# Design review: an antibody Fv against a Burkholderiaceae NUDIX hydrolase

The binder covers a surface of this NUDIX hydrolase where strands and a helix meet several loops, mixing hydrophobic side chains with arginine and lysine. The target sequence may be one domain of the protein.

Target: MKDRATAVCWKGNQILLVAKVRSKWSLPGGKPERGEQMVDAAIREVQEETRLVIKRPRLACLFVDPRAAHHVFEVDVHLNAVAKPSNEIKHCLWVMPDQISTLRTSSGTREIIELVARMRRSSPPAS

Starting Fv: VH: EVQLVESGGGLVQPGGSLRLSCAASGFTDIFYSFHWVRQAPGKGLEWIGEILAQTGYANVHEKFKDRFTISVDKAKNSAYLQMNSLRAEDTAVYYCTRTNIANPGNEGFDVWGQGTLVTVSS VL: DIQLTQSPSSLSASVGDRVTITCRASESISSDDDNFLQWYQQKPGKAPKLLIYAADNLQSGVPSRFSGSGSGTDFTLTISSLQPEDFATYYCQQSFSDFTFGQGTKLEIK

Predicted complex (target, then binder):
Amino acid sequence: MKDRATAVCWKGNQILLVAKVRSKWSLPGGKPERGEQMVDAAIREVQEETRLVIKRPRLACLFVDPRAAHHVFEVDVHLNAVAKPSNEIKHCLWVMPDQISTLRTSSGTREIIELVARMRRSSPPAS
Amino acid sequence: EVQLVESGGGLVQPGGSLRLSCAASGFTDIFYSFHWVRQAPGKGLEWIGEILAQTGYANVHEKFKDRFTISVDKAKNSAYLQMNSLRAEDTAVYYCTRTNIANPGNEGFDVWGQGTLVTVSS
Amino acid sequence: DIQLTQSPSSLSASVGDRVTITCRASESISSDDDNFLQWYQQKPGKAPKLLIYAADNLQSGVPSRFSGSGSGTDFTLTISSLQPEDFATYYCQQSFSDFTFGQGTKLEIK
Repeated sequence: MKDRATAVCWKGNQILLVAKVRSKWSLPGGKPERGEQMVDAAIREVQEETRLVIKRPRLACLFVDPRAAHHVFEVDVHLNAVAKPSNEIKHCLWVMPDQISTLRTSSGTREIIELVARMRRSSPPAS
Repeated sequence: EVQLVESGGGLVQPGGSLRLSCAASGFTDIFYSFHWVRQAPGKGLEWIGEILAQTGYANVHEKFKDRFTISVDKAKNSAYLQMNSLRAEDTAVYYCTRTNIANPGNEGFDVWGQGTLVTVSS
Repeated sequence: DIQLTQSPSSLSASVGDRVTITCRASESISSDDDNFLQWYQQKPGKAPKLLIYAADNLQSGVPSRFSGSGSGTDFTLTISSLQPEDFATYYCQQSFSDFTFGQGTKLEIK
């Protein structure tokens, strides 16, 4: 089982998703580099994949699926934030959590989004 | 019902410019890319490029990048093809079409407009 | 760029015939269990119509006499029993990298 930094980036009520060429939609993220803290891996992966610079993401949960232990971080981005596909990423989308069923995703990605969205509805962030 | 309607075709001189429009209707709760595909008289289909409707991020085939650009107006549910430095070989019917991006790369062009004719003639 | 070559370029057939059209890609257009190839029908003066996506999936509203098969570099469109409305030009199209079409196959009445 491998550790993965996974980022839930909120633009208002929308979450950022990414897709590589010929792949399912997923949350931005990846494995930490040697000696890298998980929070720093989340920041780096978001920037590499989408060119967004995120600041002080907070750990929301640990989610374990058969392939990885996801260290799930949350962050709010400015309403004017623009994600640009970069590196191996072909597409970026901002989606409402209730739109996830219209996209091909892994069950883990869908479960993470559902969990984090439920937590956010119970404790909305100060704007 | 999902529909695409092209407009803006016509007669233009070599070296001229023309802007085509593609208006989409019936696109609710679906994430998609607009595509431009052309067909010269008596010839096959040629892909020009695509643009993701939500973000305006475009991919134009290398053959056309220096003369053609694709843009989108999300508020109007419309895509545009700007064609510059037109040549006789650009004479074609220009189609607007789409792909649903729910499963990227694994879906076809399921809705097509009727096409708009561009004639480049001296 | 990935090139698609259709065979034959044209053919004549009769109503009721079984017809097979092939599409060969210059490199594999398959990944995992997915095949990134579509088939379209086009009649004169009309826009193309999607028949088959992902090599073997029949688009909604397309008659079951149309079927697709293949993987890797070799793909086939089959019409099991030609009808008068099936005389048209057929195109394959790959979506593995960008989007390119084969040169077309014109199917004419014998």

Nothing here is measured in a lab: the structures are predicted, and every effect is judged by calculation. Numbering runs sequentially along each chain, without an antibody numbering scheme. Each design is built on and compared with the reference, the best design so far.

In the starting model, VH lies against target W25, P85 and the stretch from K90 to R104. VL meets target R22 and R104.

## 1. VH position 55

The mutation is T to F at position 55 in CDR-H2, where the threonine only grazes target C92. The calculation strongly disfavors it. No reliable pose emerges, so there are no new contacts to read. A phenyl ring may need more room than this spot offers.

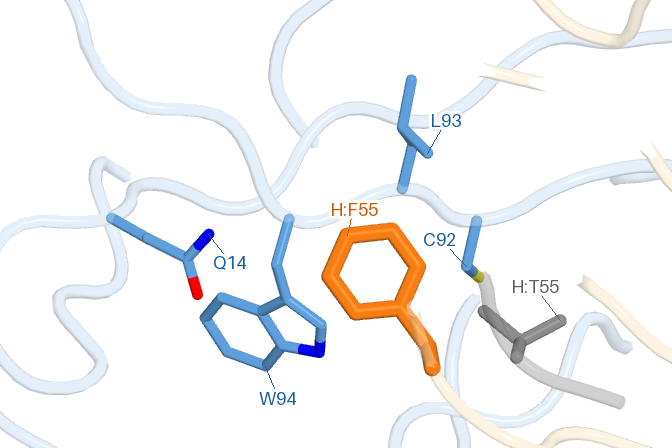
VH T to F at position 55 near target C92, L93 and W94, with the old side chain gray, the new one orange and target residues blue. Only one of the repeated predictions is pictured each time, with dashes for its possible hydrogen bonds; the text goes by what most predictions agree on, which may be fewer bonds.

## 2. VH position 101 and VL position 31

This design pairs I to V at position 101 in CDR-H3 with S to H at position 31 in CDR-L1. The isoleucine rests on target W25 and L93, and its backbone hydrogen-bonds to W25. The serine just brushes target R22.

The pair is favored by the calculation and becomes the reference. VH V101 keeps both interactions with W25 but leaves L93, while VL H31 lies against R22. VH L52 now reaches target L93, and VH A102 reaches target L103. The smaller valine may let its neighbors settle closer, and the histidine ring may give R22 more surface to rest on. Neither mutation can be credited alone.

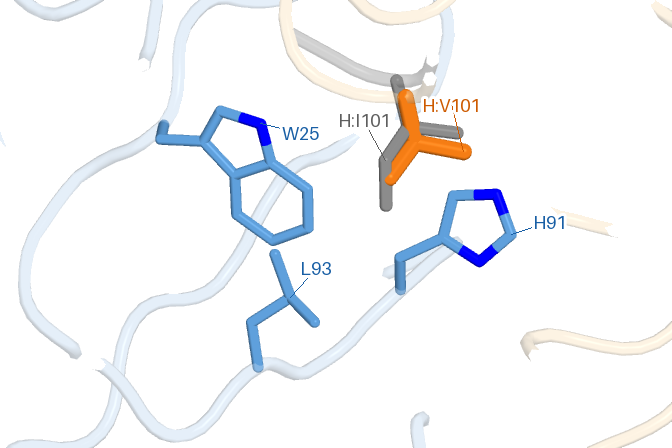
VH I to V at position 101, with target W25, H91 and L93.

## 3. VH position 31

In CDR-H1, the mutation is F to V at position 31. The phenylalanine spans target L93, V95, Q99 and L103. This design is disfavored.

Valine touches only L93. VH I30 picks up L103, but VH L52 loses L93, and VH Q54 loses its packing and hydrogen bond with target W94. The ring probably both covers this largely hydrophobic patch and helps seat CDR-H2.

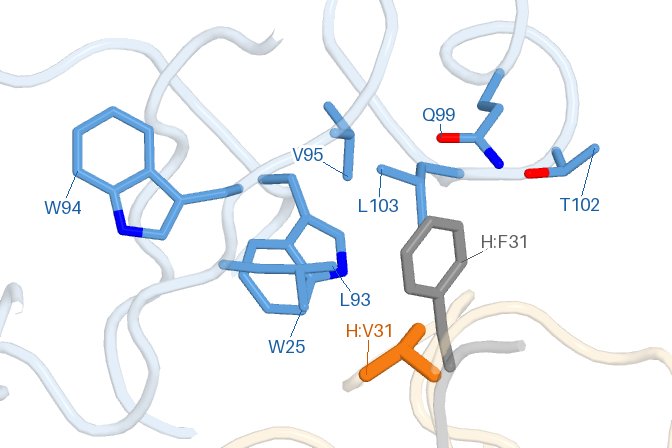
VH F to V at position 31, with target L93, V95, Q99 and L103.

## 4. VL positions 36 and 99

F to L at position 36 in CDR-L1 comes with F to D at position 99 in CDR-L3. The first ring lies against target R22, and the second hardly reaches target K90. The calculation has no preference, so the reference stays.

VL L36 still meets R22, suggesting that a nonaromatic hydrophobe can serve here. VL D99 makes no lasting contact, despite having the opposite charge to K90.

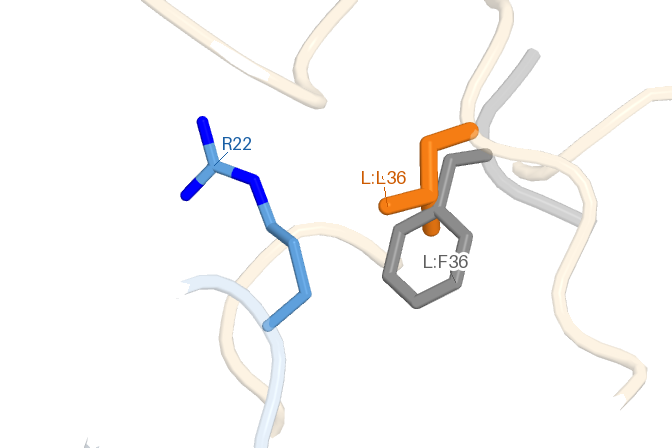
VL F to L at position 36, beside target R22.

## 5. VH positions 52 and 101

The mutations are L to S at position 52 in CDR-H2 and V to F at position 101. The leucine sits on target H91 and L93, while the valine packs against W25 and hydrogen-bonds to it through the backbone.

Together they are heavily disfavored, and the model cannot place the binder with confidence. Serine may remove useful hydrophobic cover, phenylalanine may crowd W25, or both.

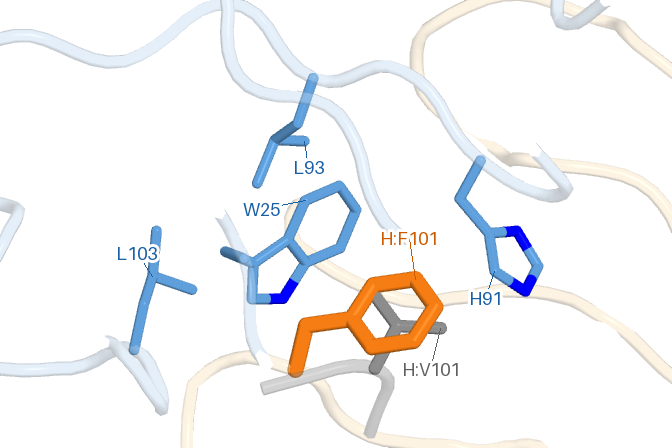
VH V to F at position 101, with target W25, H91, L93 and L103.

## 6. VH position 52

Here the only mutation is L to F at position 52, again replacing the leucine that bridges target H91 and L93. The calculation disfavors it by a wide margin.

The ring keeps H91 but misses L93, and VH Q54 stops packing on target W94. Hydrophobicity alone seems insufficient: leucine's size and branched shape probably suit this strand.

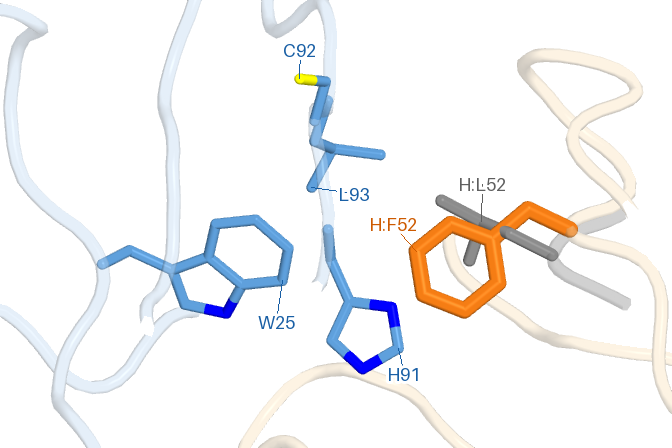
VH L to F at position 52, with target H91, C92 and L93.

## 7. VH position 57 and VL position 96

Y to W at position 57 in CDR-H2 accompanies F to D at position 96 in CDR-L3. The tyrosine rests on target P85. The phenylalanine packs against target R22, to which its backbone also hydrogen-bonds. This combination is strongly disfavored.

VH W57 still meets P85, and VL D96 keeps both interactions with R22 while adding a salt bridge. The contacts do not explain the drop, and either mutation could be responsible.

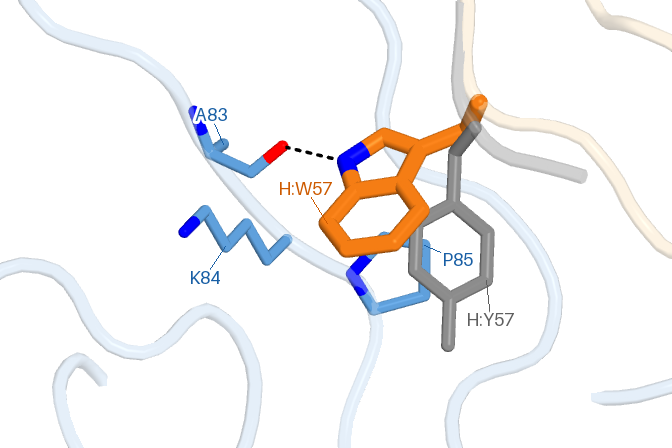
VH Y to W at position 57, with target A83, K84 and P85.

## 8. VH position 102 and VL position 96

This design combines A to T at position 102 in CDR-H3 with F to Y at position 96. The alanine touches target L103 and shares a backbone hydrogen bond with target R104, while the phenylalanine holds R22 as before. The result is neither favored nor disfavored, and the reference is unchanged.

The threonine keeps alanine's contacts and also reaches target T102. Tyrosine preserves both interactions with R22. These modest changes appear to be tolerated without adding much.

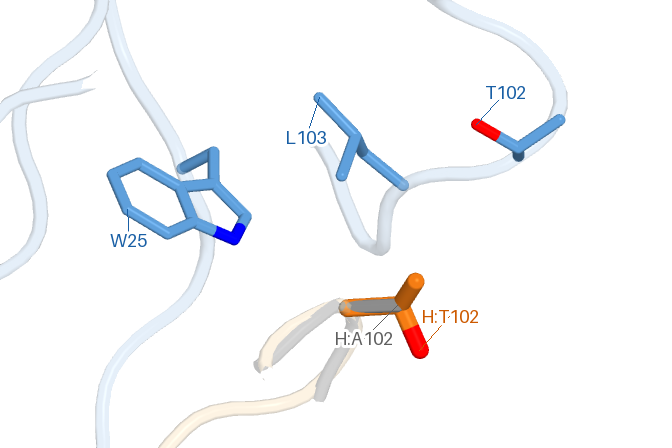
VH A to T at position 102, with target W25, T102 and L103.

## 9. VH position 103

The mutation is N to D at position 103 in CDR-H3, where the asparagine lies against target R104. The calculation favors it, making this the new reference.

Aspartate keeps the packing and forms a salt bridge with R104, although VH F31 slips off target L103. The likely benefit is a complementary charge added with almost no change in shape.

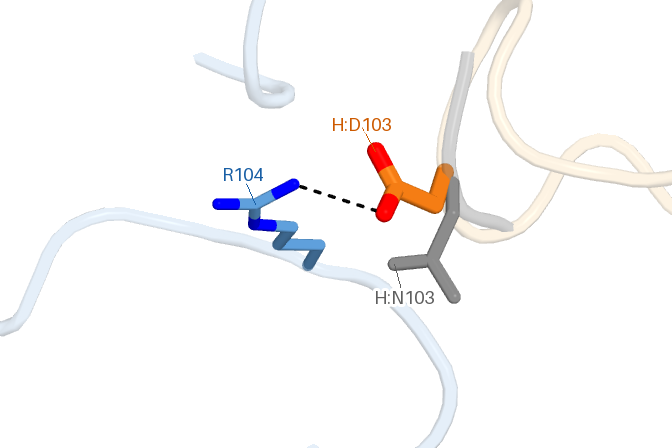
VH N to D at position 103, beside target R104.

## 10. VL position 96

F to E at position 96 replaces the ring that rests on target R22 and whose backbone hydrogen-bonds to it. The design is sharply disfavored by the calculation.

Glutamate packs on R22 and forms a salt bridge, but the backbone hydrogen bond disappears. VL H31 also leaves R22, and VH E50 loses its salt bridge to target K90, though VH F31 regains L103. Together with designs 7 and 8, this suggests that an aromatic face matters more here than an opposite charge.

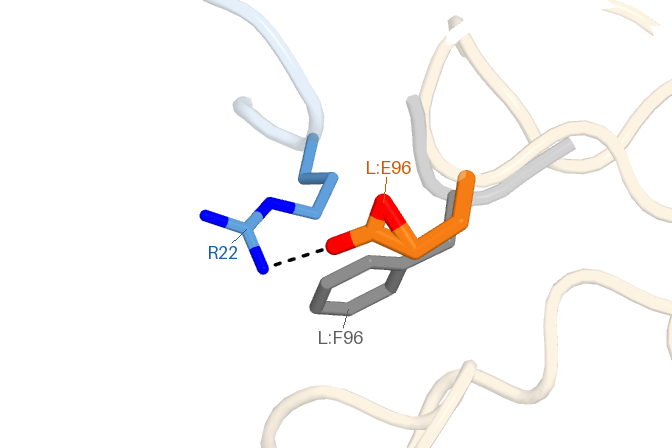
VL F to E at position 96, beside target R22.

## 11. VH position 102

The mutation is A to I at position 102. In the reference, this alanine touches target L103, and its backbone hydrogen-bonds to target W25 and R104. The calculation disfavors the change.

Isoleucine retains all of this and adds target T102, while VH I30 gains Q99 and VH F31 gains L103. These contacts do not account for the decline. Since threonine appears tolerated, the larger isoleucine may strain a closely seated loop.

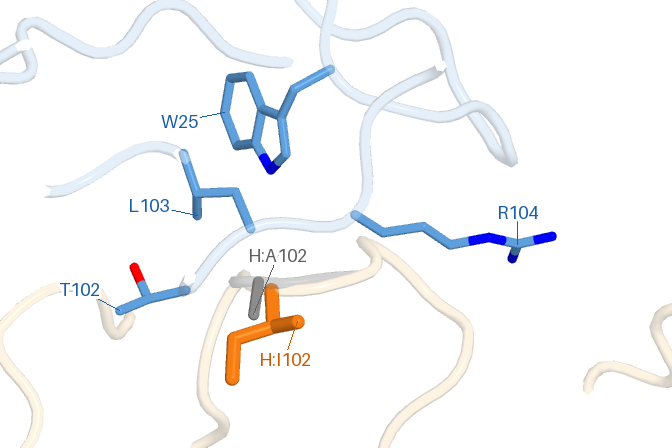
VH A to I at position 102, with target W25, T102, L103 and R104.

## 12. VH positions 57 and 102

Y to R at position 57 is combined with A to Y at position 102. The original tyrosine covers target P85, and the alanine sits among target W25, L103 and R104. Strongly disfavored, this design yields no dependable pose.

A large ring at 102 could worsen the crowding suspected with isoleucine, and arginine may be a poor partner for P85. The two effects cannot be separated.

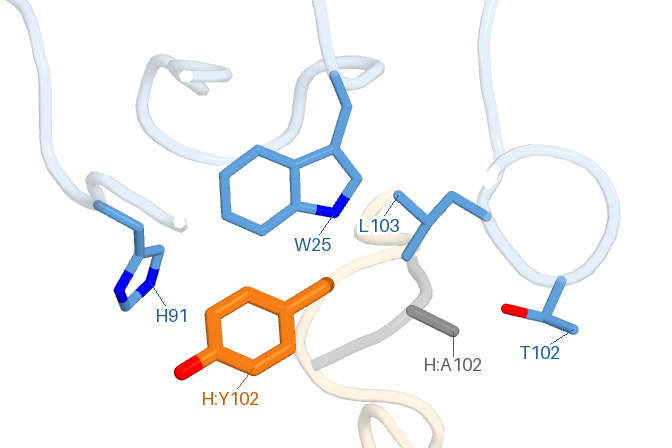
VH A to Y at position 102, with target W25, H91, T102 and L103.

## 13. VH position 29

In CDR-H1, D to H at position 29 changes a residue with no consistent target contact. The mutation is disfavored by the calculation.

Histidine makes no stable contact either. Elsewhere, VH P104 shifts from target W25 to S23, VH V101 gains H91, and VH F31 gains L103. Any effect is probably indirect, and these shifts give no clear cause.

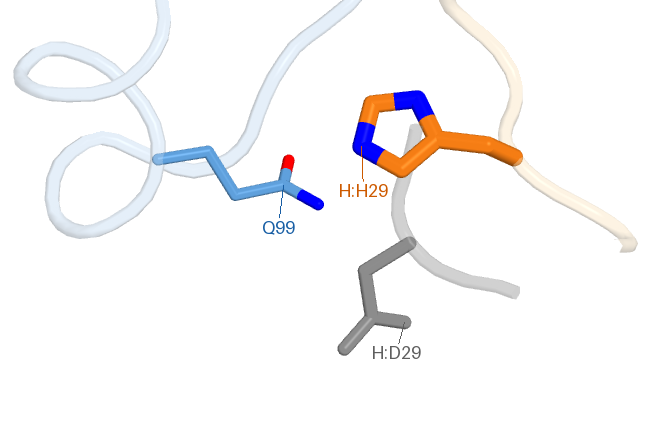
VH D to H at position 29, shown with target Q99.

## 14. VH position 105

G to L at position 105 in CDR-H3 replaces a glycine that has no persistent contact with the target. This design is favored and takes over as the reference.

Leucine packs against target R22, S23 and R104. VH P104 gains target K24, and VH F31 regains L103. The salt bridge to target K90 passes from VH E50 to VH E107, while VL D34 loses its bridge to R104. The leucine probably fills unused space, resting on the nonpolar stems of the two arginines.

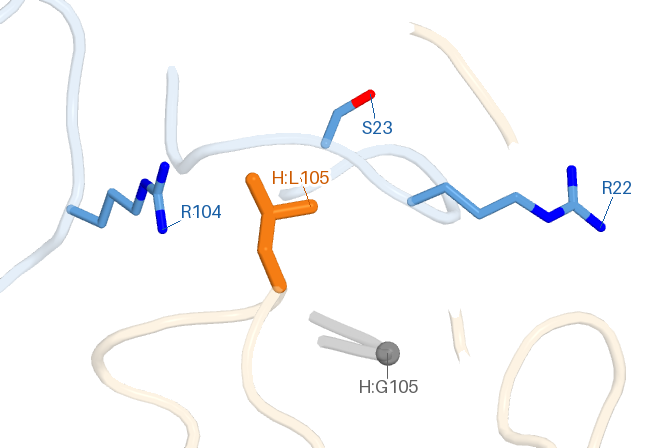
VH G to L at position 105 with target R22, S23 and R104, the old binder overlaid on the new pose.

## 15. VL positions 29 and 96

I to L at position 29 in CDR-L1 is paired with F to Y at position 96. The isoleucine has no lasting target contact, and the phenylalanine engages target R22 through packing and a backbone hydrogen bond. The calculation rates the design about level with the reference, which is retained.

VL L29 likewise makes no steady contact, and VL Y96 preserves the hold on R22. VH P104 loses target A19. Once more, either aromatic ring seems acceptable at 96.

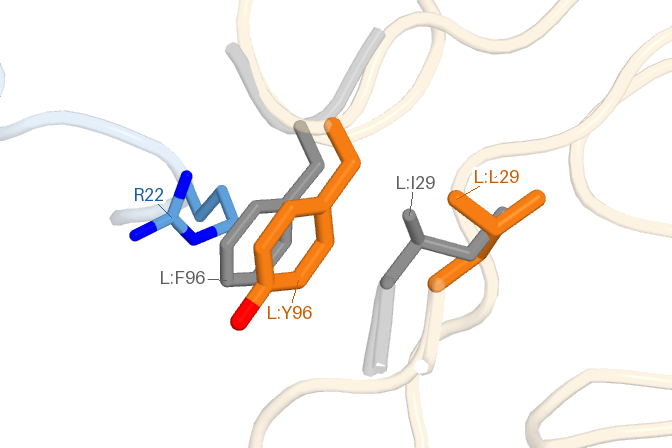
VL F to Y at position 96 and I to L at position 29, shown with target R22.

## What the predictions favor on this target

Design 14 is the best overall, strongly favored over the start and with a confidently predicted interface. In VH it carries I to V at position 101, N to D at position 103 and G to L at position 105. In VL it carries S to H at position 31.

Final Fv: VH: EVQLVESGGGLVQPGGSLRLSCAASGFTDIFYSFHWVRQAPGKGLEWIGEILAQTGYANVHEKFKDRFTISVDKAKNSAYLQMNSLRAEDTAVYYCTRTNVADPLNEGFDVWGQGTLVTVSS VL: DIQLTQSPSSLSASVGDRVTITCRASESISHDDDNFLQWYQQKPGKAPKLLIYAADNLQSGVPSRFSGSGSGTDFTLTISSLQPEDFATYYCQQSFSDFTFGQGTKLEIK

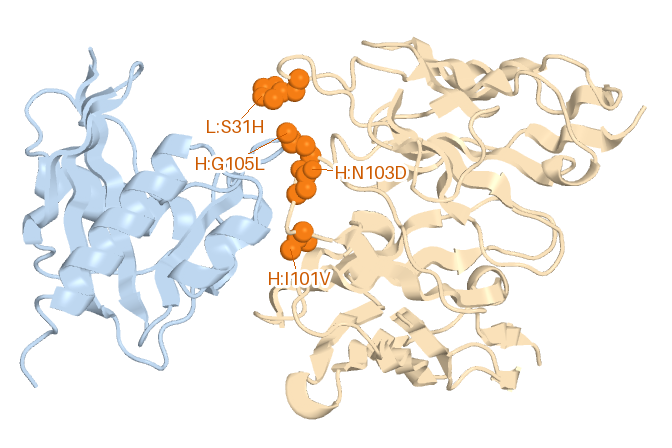
The final complex, with the target pale blue, the binder pale orange and side chains that differ from the start as orange spheres.

The predictions favor a large hydrophobic ring at VH 31, over target L93, V95, Q99 and L103. In CDR-H2, they support keeping L52 and the small T55, alongside Q54 on target W94 and Y57 on target P85, although position 57 is never changed alone.

CDR-H3 carries much of the modelled interface. It does best with compact residues at 101 and 102, whose backbones bond to target W25 and R104. It also benefits from aspartate at 103 facing R104, and leucine at 105 between R22 and R104. VH P104 covers the target loop around S23, and VH E107 pairs with target K90.

Around target R22, the predictions favor packing: F or Y at VL 96, F or L at VL 36, and possibly H at VL 31. They argue against acids at VL 96 despite the salt bridges they form, against shrinking VH F31, and against bulk at VH 52, 55 and 102. VH D29 is also best kept, even without a steady target contact.